Researcher: How does an antibody grip a site that mixes charged helical residues with a loop offering backbone groups, polar side chains and little hydrophobic surface? The target is L-rhamnose mutarotase from Paraburkholderia xenovorans.

Target sequence: METIAFRMVLNPGMREEYERRHAQIWPELVDALHNAGVRDYRIFFDPDSHHLFAMLTRHNHHTMNELPQLDVMRKWWDYMADIMQTAADHTPLQQPLEPVFHLNSLS

Starting antibody Fv: VH: QVQLVQSGAEVKKPGASVKVSCKASGYTFTDYYINWMRQAPGQGLEWMGWIRPSDGYATYADKFQGRVTFTLDTSISTAYMELSRLRSDDTAVYYCARSDAKKNDMAFDYWGQGTLVTVSS VL: DVVMTQSPLSLPVTLGQPASISCRSSQSVEFNDSNNLLHWYLQKPGQSPQLLIYLASNRASGVPDRFSGSGSGTDFTLKISRVEAEDVGVYYCMQALYRQITFGQGTKLEIK

Backbone model:
Amino acid sequence: METIAFRMVLNPGMREEYERRHAQIWPELVDALHNAGVRDYRIFFDPDSHHLFAMLTRHNHHTMNELPQLDVMRKWWDYMADIMQTAADHTPLQQPLEPVFHLNSLS
Amino acid sequence: QVQLVQSGAEVKKPGASVKVSCKASGYTFTDYYINWMRQAPGQGLEWMGWIRPSDGYATYADKFQGRVTFTLDTSISTAYMELSRLRSDDTAVYYCARSDAKKNDMAFDYWGQGTLVTVSS
Amino acid sequence: DVVMTQSPLSLPVTLGQPASISCRSSQSVEFNDSNNLLHWYLQKPGQSPQLLIYLASNRASGVPDRFSGSGSGTDFTLKISRVEAEDVGVYYCMQALYRQITFGQGTKLEIK
């Protein structure tokens, strides 16, 4: 298992719409993410910068790099493209974040 | 032997519509976006949008939103661009070009030969 | 929209001499820490554009090694080490990072 983090950018005024769309996330998309090895996936919104900060855990042999080839992933990105910053092909613009500290969990 | 072959030149009056075809061969049609560009006489290139042949989803440059429509006939590996309410400043050569749908670089590696559309009264 | 500004717009060059074309974007076109979604095309007289350089520095298939691209972020350069007669035409840069794809205004290369 490994943890990654990255930053995305939400369009101004779109926080409630972003939350609404994810509250109604497509079951097929959830399945695709789980099948690619994604596990604990959390997204935080910074209202000052309009940045979205994502952190997820994934299997070391994950296939997240294959998600852009899936029809359901492309269609989700097409759907989200009007409320966030995306590349020309509607892939969300992402900036990888570097890990700087990890306190181990008590368990 | 990748080819994009476009339909022939068109002469139109202001207010008409034009439909340009782009027939693809030599590759798997559904693996590539079809992008549309235009070039007015003596001017630079202008991107008009793309269509994804796998499902027909299209997006348009803001300037053309509401006047342009991209369509497909996947049975003959052909894309179409229709521009409505033509004006004299729509006189241009219209190009189709492909970009690999499996990549995010949107590089246009093969272009059609261009279709001259002339709009005059 | 991201504005792509080319310099010079007209480039007369003596055969066998080097040529250099600048392209500046109004916003960074870097997708991740390594990829700049900046492409160069050549449109020879009477022809369609053809891809020369993709991702700032990679030569497209069949493009001679006298062509090279460099730069990152907002500043990019296309170089021709020794201009040949077949290099005549208009050179365009294009950013493909943002949803509205935009081209530079073109640089016309001519033999003087």

Modeller: All structures and outcomes here are computed rather than measured, with each effect drawn from comparing predicted interfaces. HC and LC mark the binder's heavy and light chains, each numbered sequentially.

Researcher: Would you expect isoleucine in place of LC Leu97, with lysine in place of LC Arg99, to destabilise the complex?

Modeller: No, stability likely stays about the same, so the start remains the running best. In CDR-L3, Ile97 still touches target Leu93 but loses a backbone hydrogen bond to Ala88. LC Lys99 bonds to the backbone of target Ala81 and Met84, whereas arginine only grazes the loop. Gain and loss may cancel.

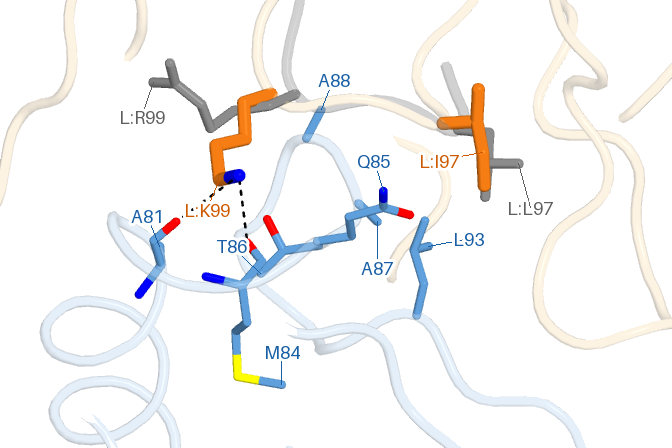
LC Ile97 and Lys99 near target Ala81, Met84, Ala88 and Leu93, with old side chains gray, new ones orange and the target blue. These views use one predicted model apiece and draw its polar contacts as dashes; the text goes by what most predictions agree on, which may be fewer bonds.

Researcher: Does histidine in place of HC Trp50, with tryptophan in place of LC Leu97, strengthen binding?

Modeller: No, predicted binding gets far weaker. Trp50, in CDR-H2, bonds to the backbone of target Ala88 and lies against Asp89 and His90. The variant cannot be placed reliably, and either substitution could be responsible.

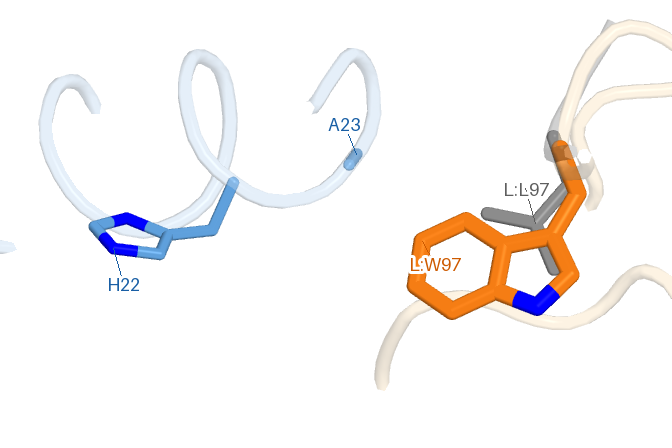
LC Trp97 with target His22 and Ala23, the old binder overlaid on the new pose.

Researcher: With lysine in place of HC Tyr57, should we expect improvement?

Modeller: No, expect a steep decline. This CDR-H2 ring rests against target Asp78 and His90, and with lysine no dependable pose emerges. A positive charge might seem to suit the aspartate, but the flat ring probably matters more.

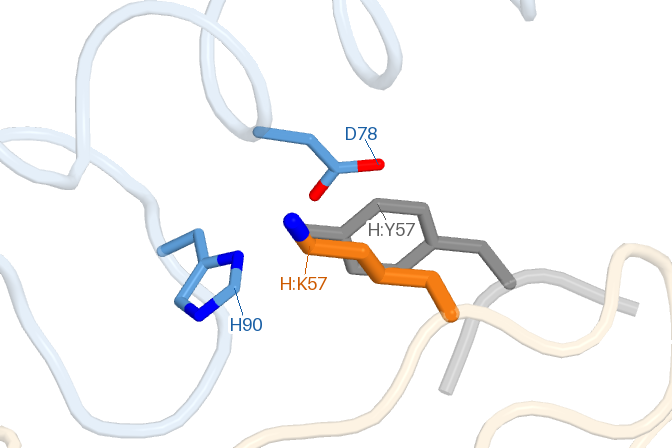
Lysine in place of HC Tyr57, with target Asp78 and His90.

Researcher: How would you classify the effect on binding of isoleucine in place of LC Leu97 and threonine in place of LC Tyr98?

Modeller: Increased, by prediction, and both enter the running best. The old side chains lean on target Leu93, which Ile97 only brushes. The backbone bond to target Ala88 passes from LC position 97 to Thr98 and Ala96, and HC Met106 meets target Asp89. A smaller residue at 98 may let CDR-L3 settle differently, though the pair shares the credit.

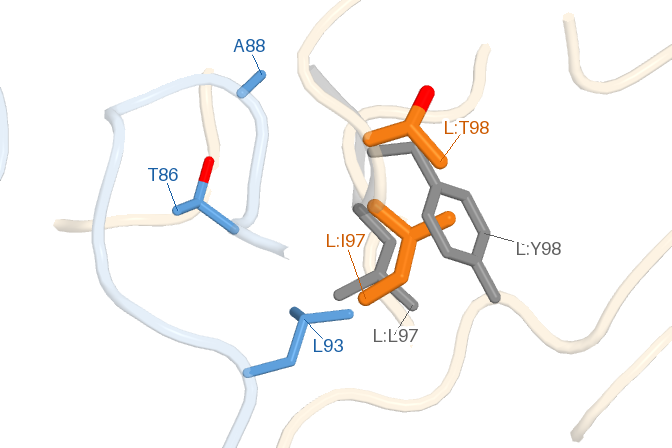
LC Ile97 and Thr98 with target Thr86, Ala88 and Leu93.

Researcher: Would serine in place of LC Phe31 destabilise the complex?

Modeller: Yes, it is likely destabilised. This CDR-L1 ring covers target Ala87, Thr91 and Leu93, while serine makes no lasting contact. LC Asn32 picks up target Pro92 and Leu93, apparently too little to replace that hydrophobic cover.

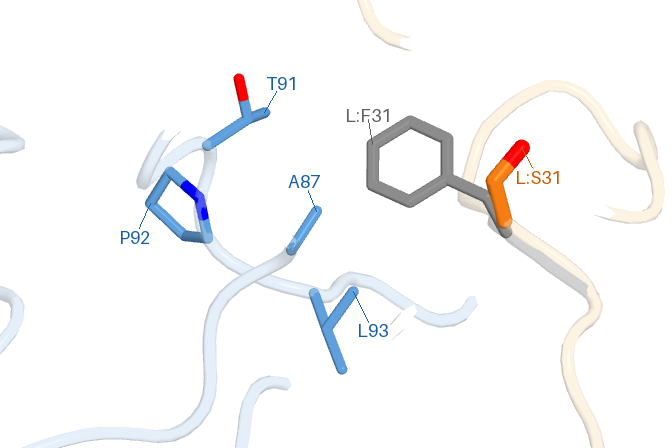
Serine in place of LC Phe31, with target Ala87, Thr91, Pro92 and Leu93.

Researcher: Does tryptophan in place of LC Thr98 strengthen binding?

Modeller: No, modelled binding is much weaker, with no trustworthy pose. Thr98 lies backbone to backbone with target Ala88, an approach that may leave little room for an indole.

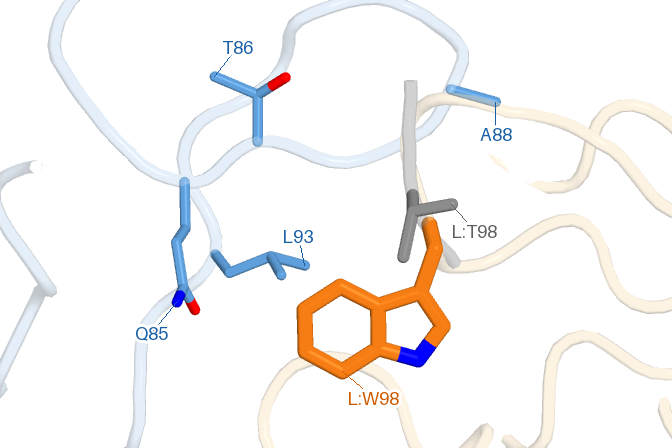
Tryptophan in place of LC Thr98, with target Gln85, Thr86, Ala88 and Leu93.

Researcher: Should asparagine in place of HC Trp50, with lysine in place of HC Thr59, improve the binder?

Modeller: No, expect a large decline. Both original residues touch target His90, and the variant has no reliable placement. Losing the broad indole or adding a long charged chain could each disturb that patch.

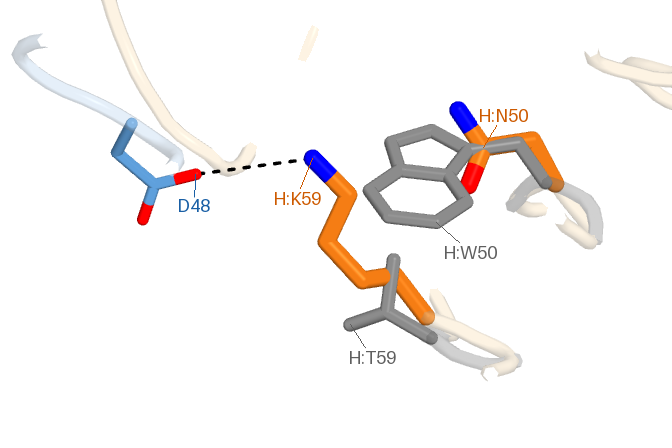
HC Asn50 and Lys59 with target Asp48, the old binder overlaid on the new pose.

Researcher: Classify the effect on binding of serine in place of HC Ala58, leucine in place of LC Ile97 and tyrosine in place of LC Thr98.

Modeller: Greatly decreased, in the prediction. The LC residues return to their starting contacts with target Leu93, while LC Ala96 loses its bond to target Ala88. HC position 58 makes no steady contact either way, so the CDR-L3 reversal is the likelier cause, though it is not isolated.

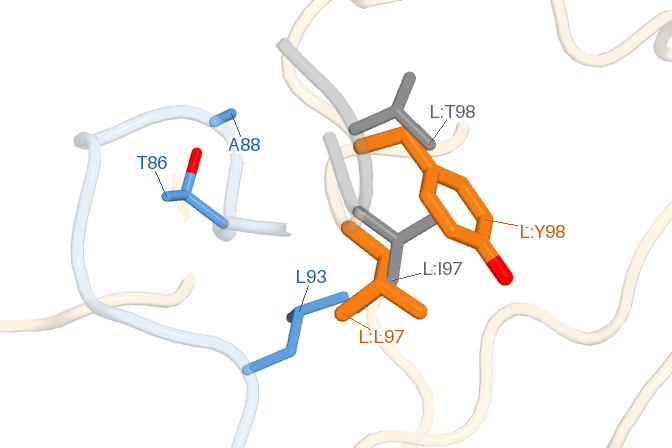
LC Leu97 and Tyr98 with target Thr86, Ala88 and Leu93.

Researcher: Would you expect glutamine in place of HC Tyr57, with lysine in place of HC Asn104, to destabilise the complex?

Modeller: Yes, destabilisation is likely. Gln57 still reaches target Asp78, but it and HC Thr59 lose target His90. In CDR-H3, Lys104 only skims the surface, as asparagine does. Uncovering the histidine is a plausible cost, although lysine may contribute.

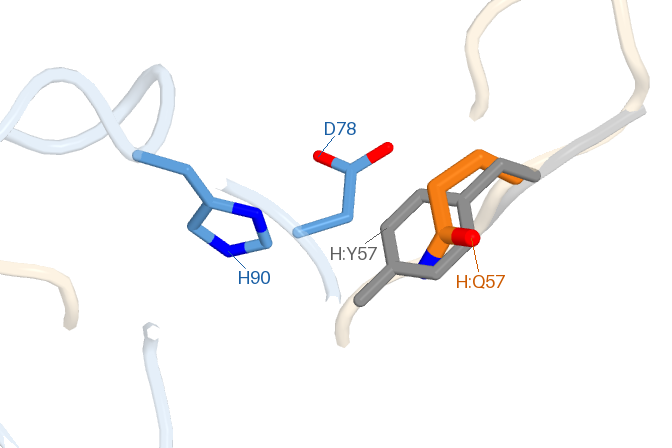
Glutamine in place of HC Tyr57, with target Asp78 and His90.

Researcher: Does serine in place of HC Asn104 strengthen binding?

Modeller: Yes, predicted binding is far stronger, making this the running best. Asparagine hardly reaches target Asp89 and Thr91, whereas serine hydrogen-bonds to both. LC Asn32 also engages target Pro92 and Leu93, and HC Arg52 no longer sits near the like charge of target Arg74. A compact residue may let the whole interface seat better, so the new bonds need not be the cause.

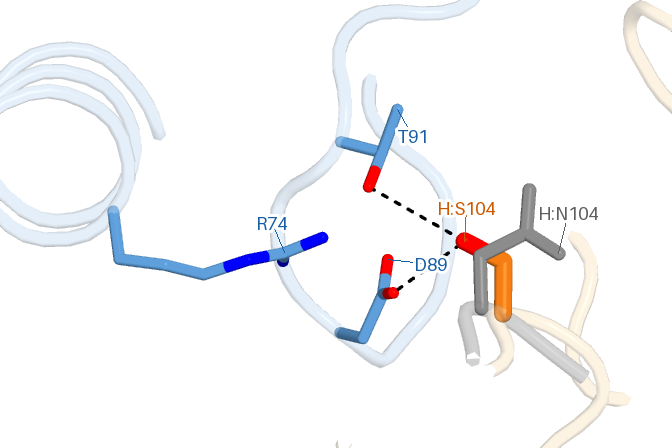
Serine in place of HC Asn104, with target Arg74, Asp89 and Thr91.

Researcher: With isoleucine in place of HC Trp50, tryptophan in place of HC Asp55 and lysine in place of HC Tyr57, should we expect improvement?

Modeller: No, expect a severe decline, with no credible pose. Asp55 only grazes target Lys75, but the other substitutions remove both rings from target His90, which is the likelier problem.

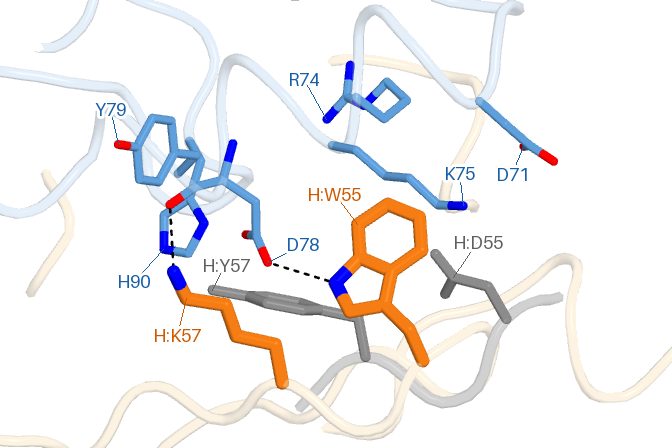
HC Trp55 and Lys57 with target Arg74, Lys75, Asp78 and His90.

Researcher: Is binding increased, decreased or unchanged with isoleucine in place of LC Thr98?

Modeller: Sharply decreased, as modelled. The backbone bond to target Ala88 survives, LC Asn32 leaves target Leu93, and LC Arg99 gains a bond to target Met84. These shifts hardly explain so large a drop. Both side chains are beta-branched, so threonine's hydroxyl or smaller size may matter.

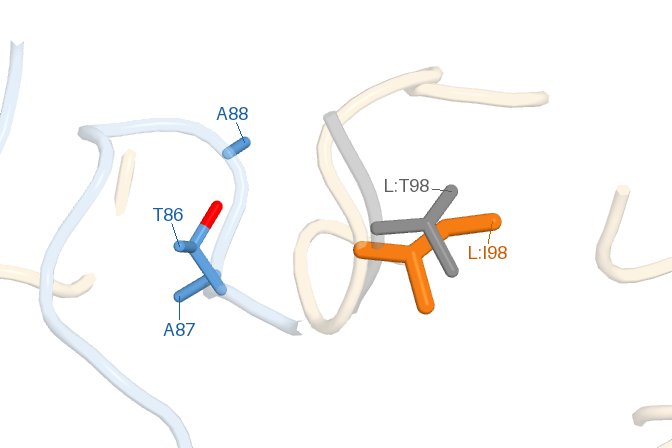
Isoleucine in place of LC Thr98, with target Thr86, Ala87 and Ala88.

Researcher: Would phenylalanine in place of HC Tyr57 destabilise the complex?

Modeller: No, stability likely holds about level, and the running best is unchanged. The ring still lies against target Asp78 and His90, suggesting that the hydroxyl is dispensable.

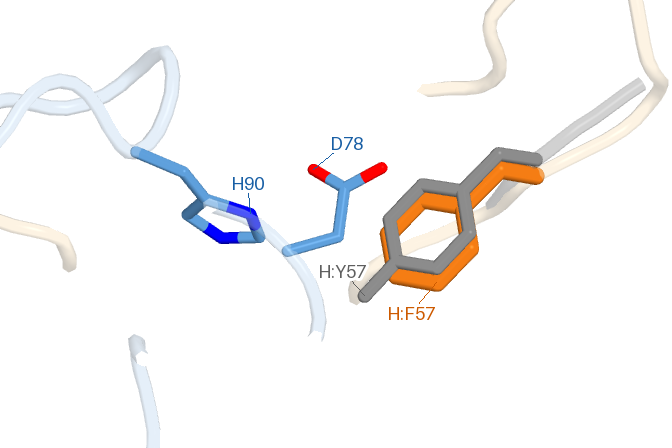
Phenylalanine in place of HC Tyr57, with target Asp78 and His90.

Researcher: Does valine in place of HC Tyr33, with threonine in place of HC Trp50, strengthen binding?

Modeller: No, computed binding is far weaker. Tyr33, in CDR-H1, and Trp50 both press against target Asp89, and neither replacement keeps a steady contact. HC Thr59, Ser104 and Met106 lose contacts too, so the rings may support their neighbours.

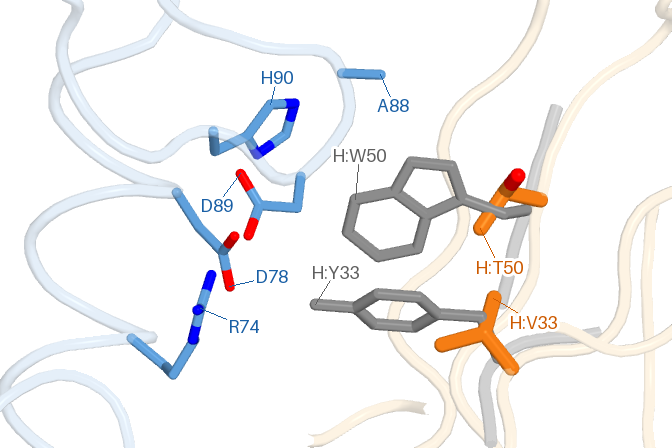
HC Val33 and Thr50 with target Ala88, Asp89 and His90.

Researcher: Should we expect improvement from phenylalanine in place of HC Tyr57, glycine in place of LC Ser34 and lysine in place of LC Arg99?

Modeller: Yes, a slight improvement is expected, and all three join the running best. Lys99 keeps arginine's bond to the backbone of target Ala81 and adds one to Met84, plausibly because its ammonium group suits carbonyl oxygens. HC Phe57 preserves the ring contacts, and LC position 34 stays off the target. No single substitution can be credited.

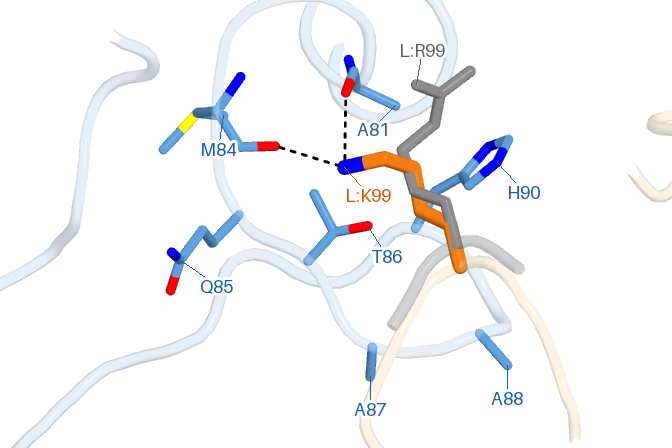
Lysine in place of LC Arg99, with target Ala81, Met84 and His90.

Researcher: Classify the effect on binding of proline in place of HC Ser104 and glutamate in place of LC Asn35.

Modeller: Essentially unchanged, by prediction, so neither is kept. LC position 35 has no stable contact either way. Proline gives up the hydrogen bonds to target Asp89 and Thr91, suggesting that compactness matters more at HC position 104, unless glutamate somehow compensates.

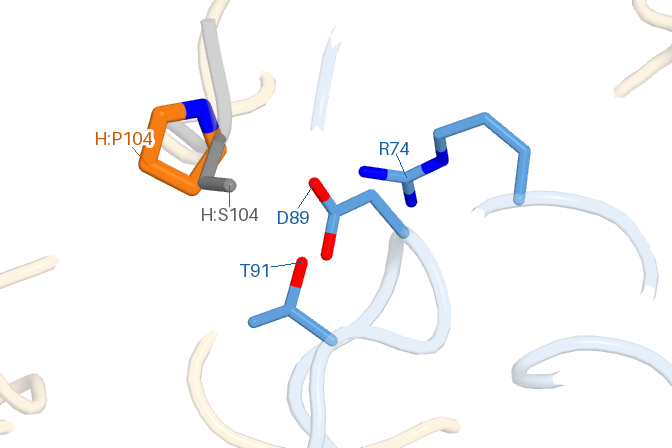
Proline in place of HC Ser104, with target Arg74, Asp89 and Thr91.

Researcher: Which design ranks best overall?

Modeller: The one carrying HC Phe57 and Ser104 with LC Gly34, Ile97, Thr98 and Lys99. It is predicted to bind far better than the start, with a confidently modelled interface.

Its sequence: VH: QVQLVQSGAEVKKPGASVKVSCKASGYTFTDYYINWMRQAPGQGLEWMGWIRPSDGFATYADKFQGRVTFTLDTSISTAYMELSRLRSDDTAVYYCARSDAKKSDMAFDYWGQGTLVTVSS VL: DVVMTQSPLSLPVTLGQPASISCRSSQSVEFNDGNNLLHWYLQKPGQSPQLLIYLASNRASGVPDRFSGSGSGTDFTLKISRVEAEDVGVYYCMQAITKQITFGQGTKLEIK

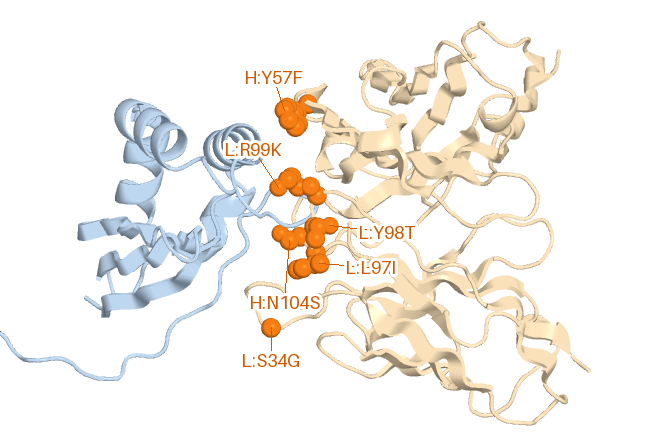
The whole final complex, target pale blue and binder pale orange, with side chains that differ from the start as orange spheres.

Researcher: What does this target want from a binder?

Modeller: The predictions favor aromatic cover for the target loop from Ala87 to Leu93. HC Tyr33 and Trp50 meet target Asp89, HC Trp50 and either tyrosine or phenylalanine at 57 meet target His90, and LC Phe31 covers target Leu93.

They also favor compact residues beside that loop: threonine at LC 98, whose backbone pairs with target Ala88, and serine, or perhaps proline, at HC 104. The best design has a salt bridge from HC Arg52 to target Asp78 and bonds from LC Lys99 to the target backbone, though neither is tested alone.

They disfavor tryptophan, isoleucine and probably tyrosine at LC 98, and every variant that trades one of those covering rings for a non-aromatic side chain.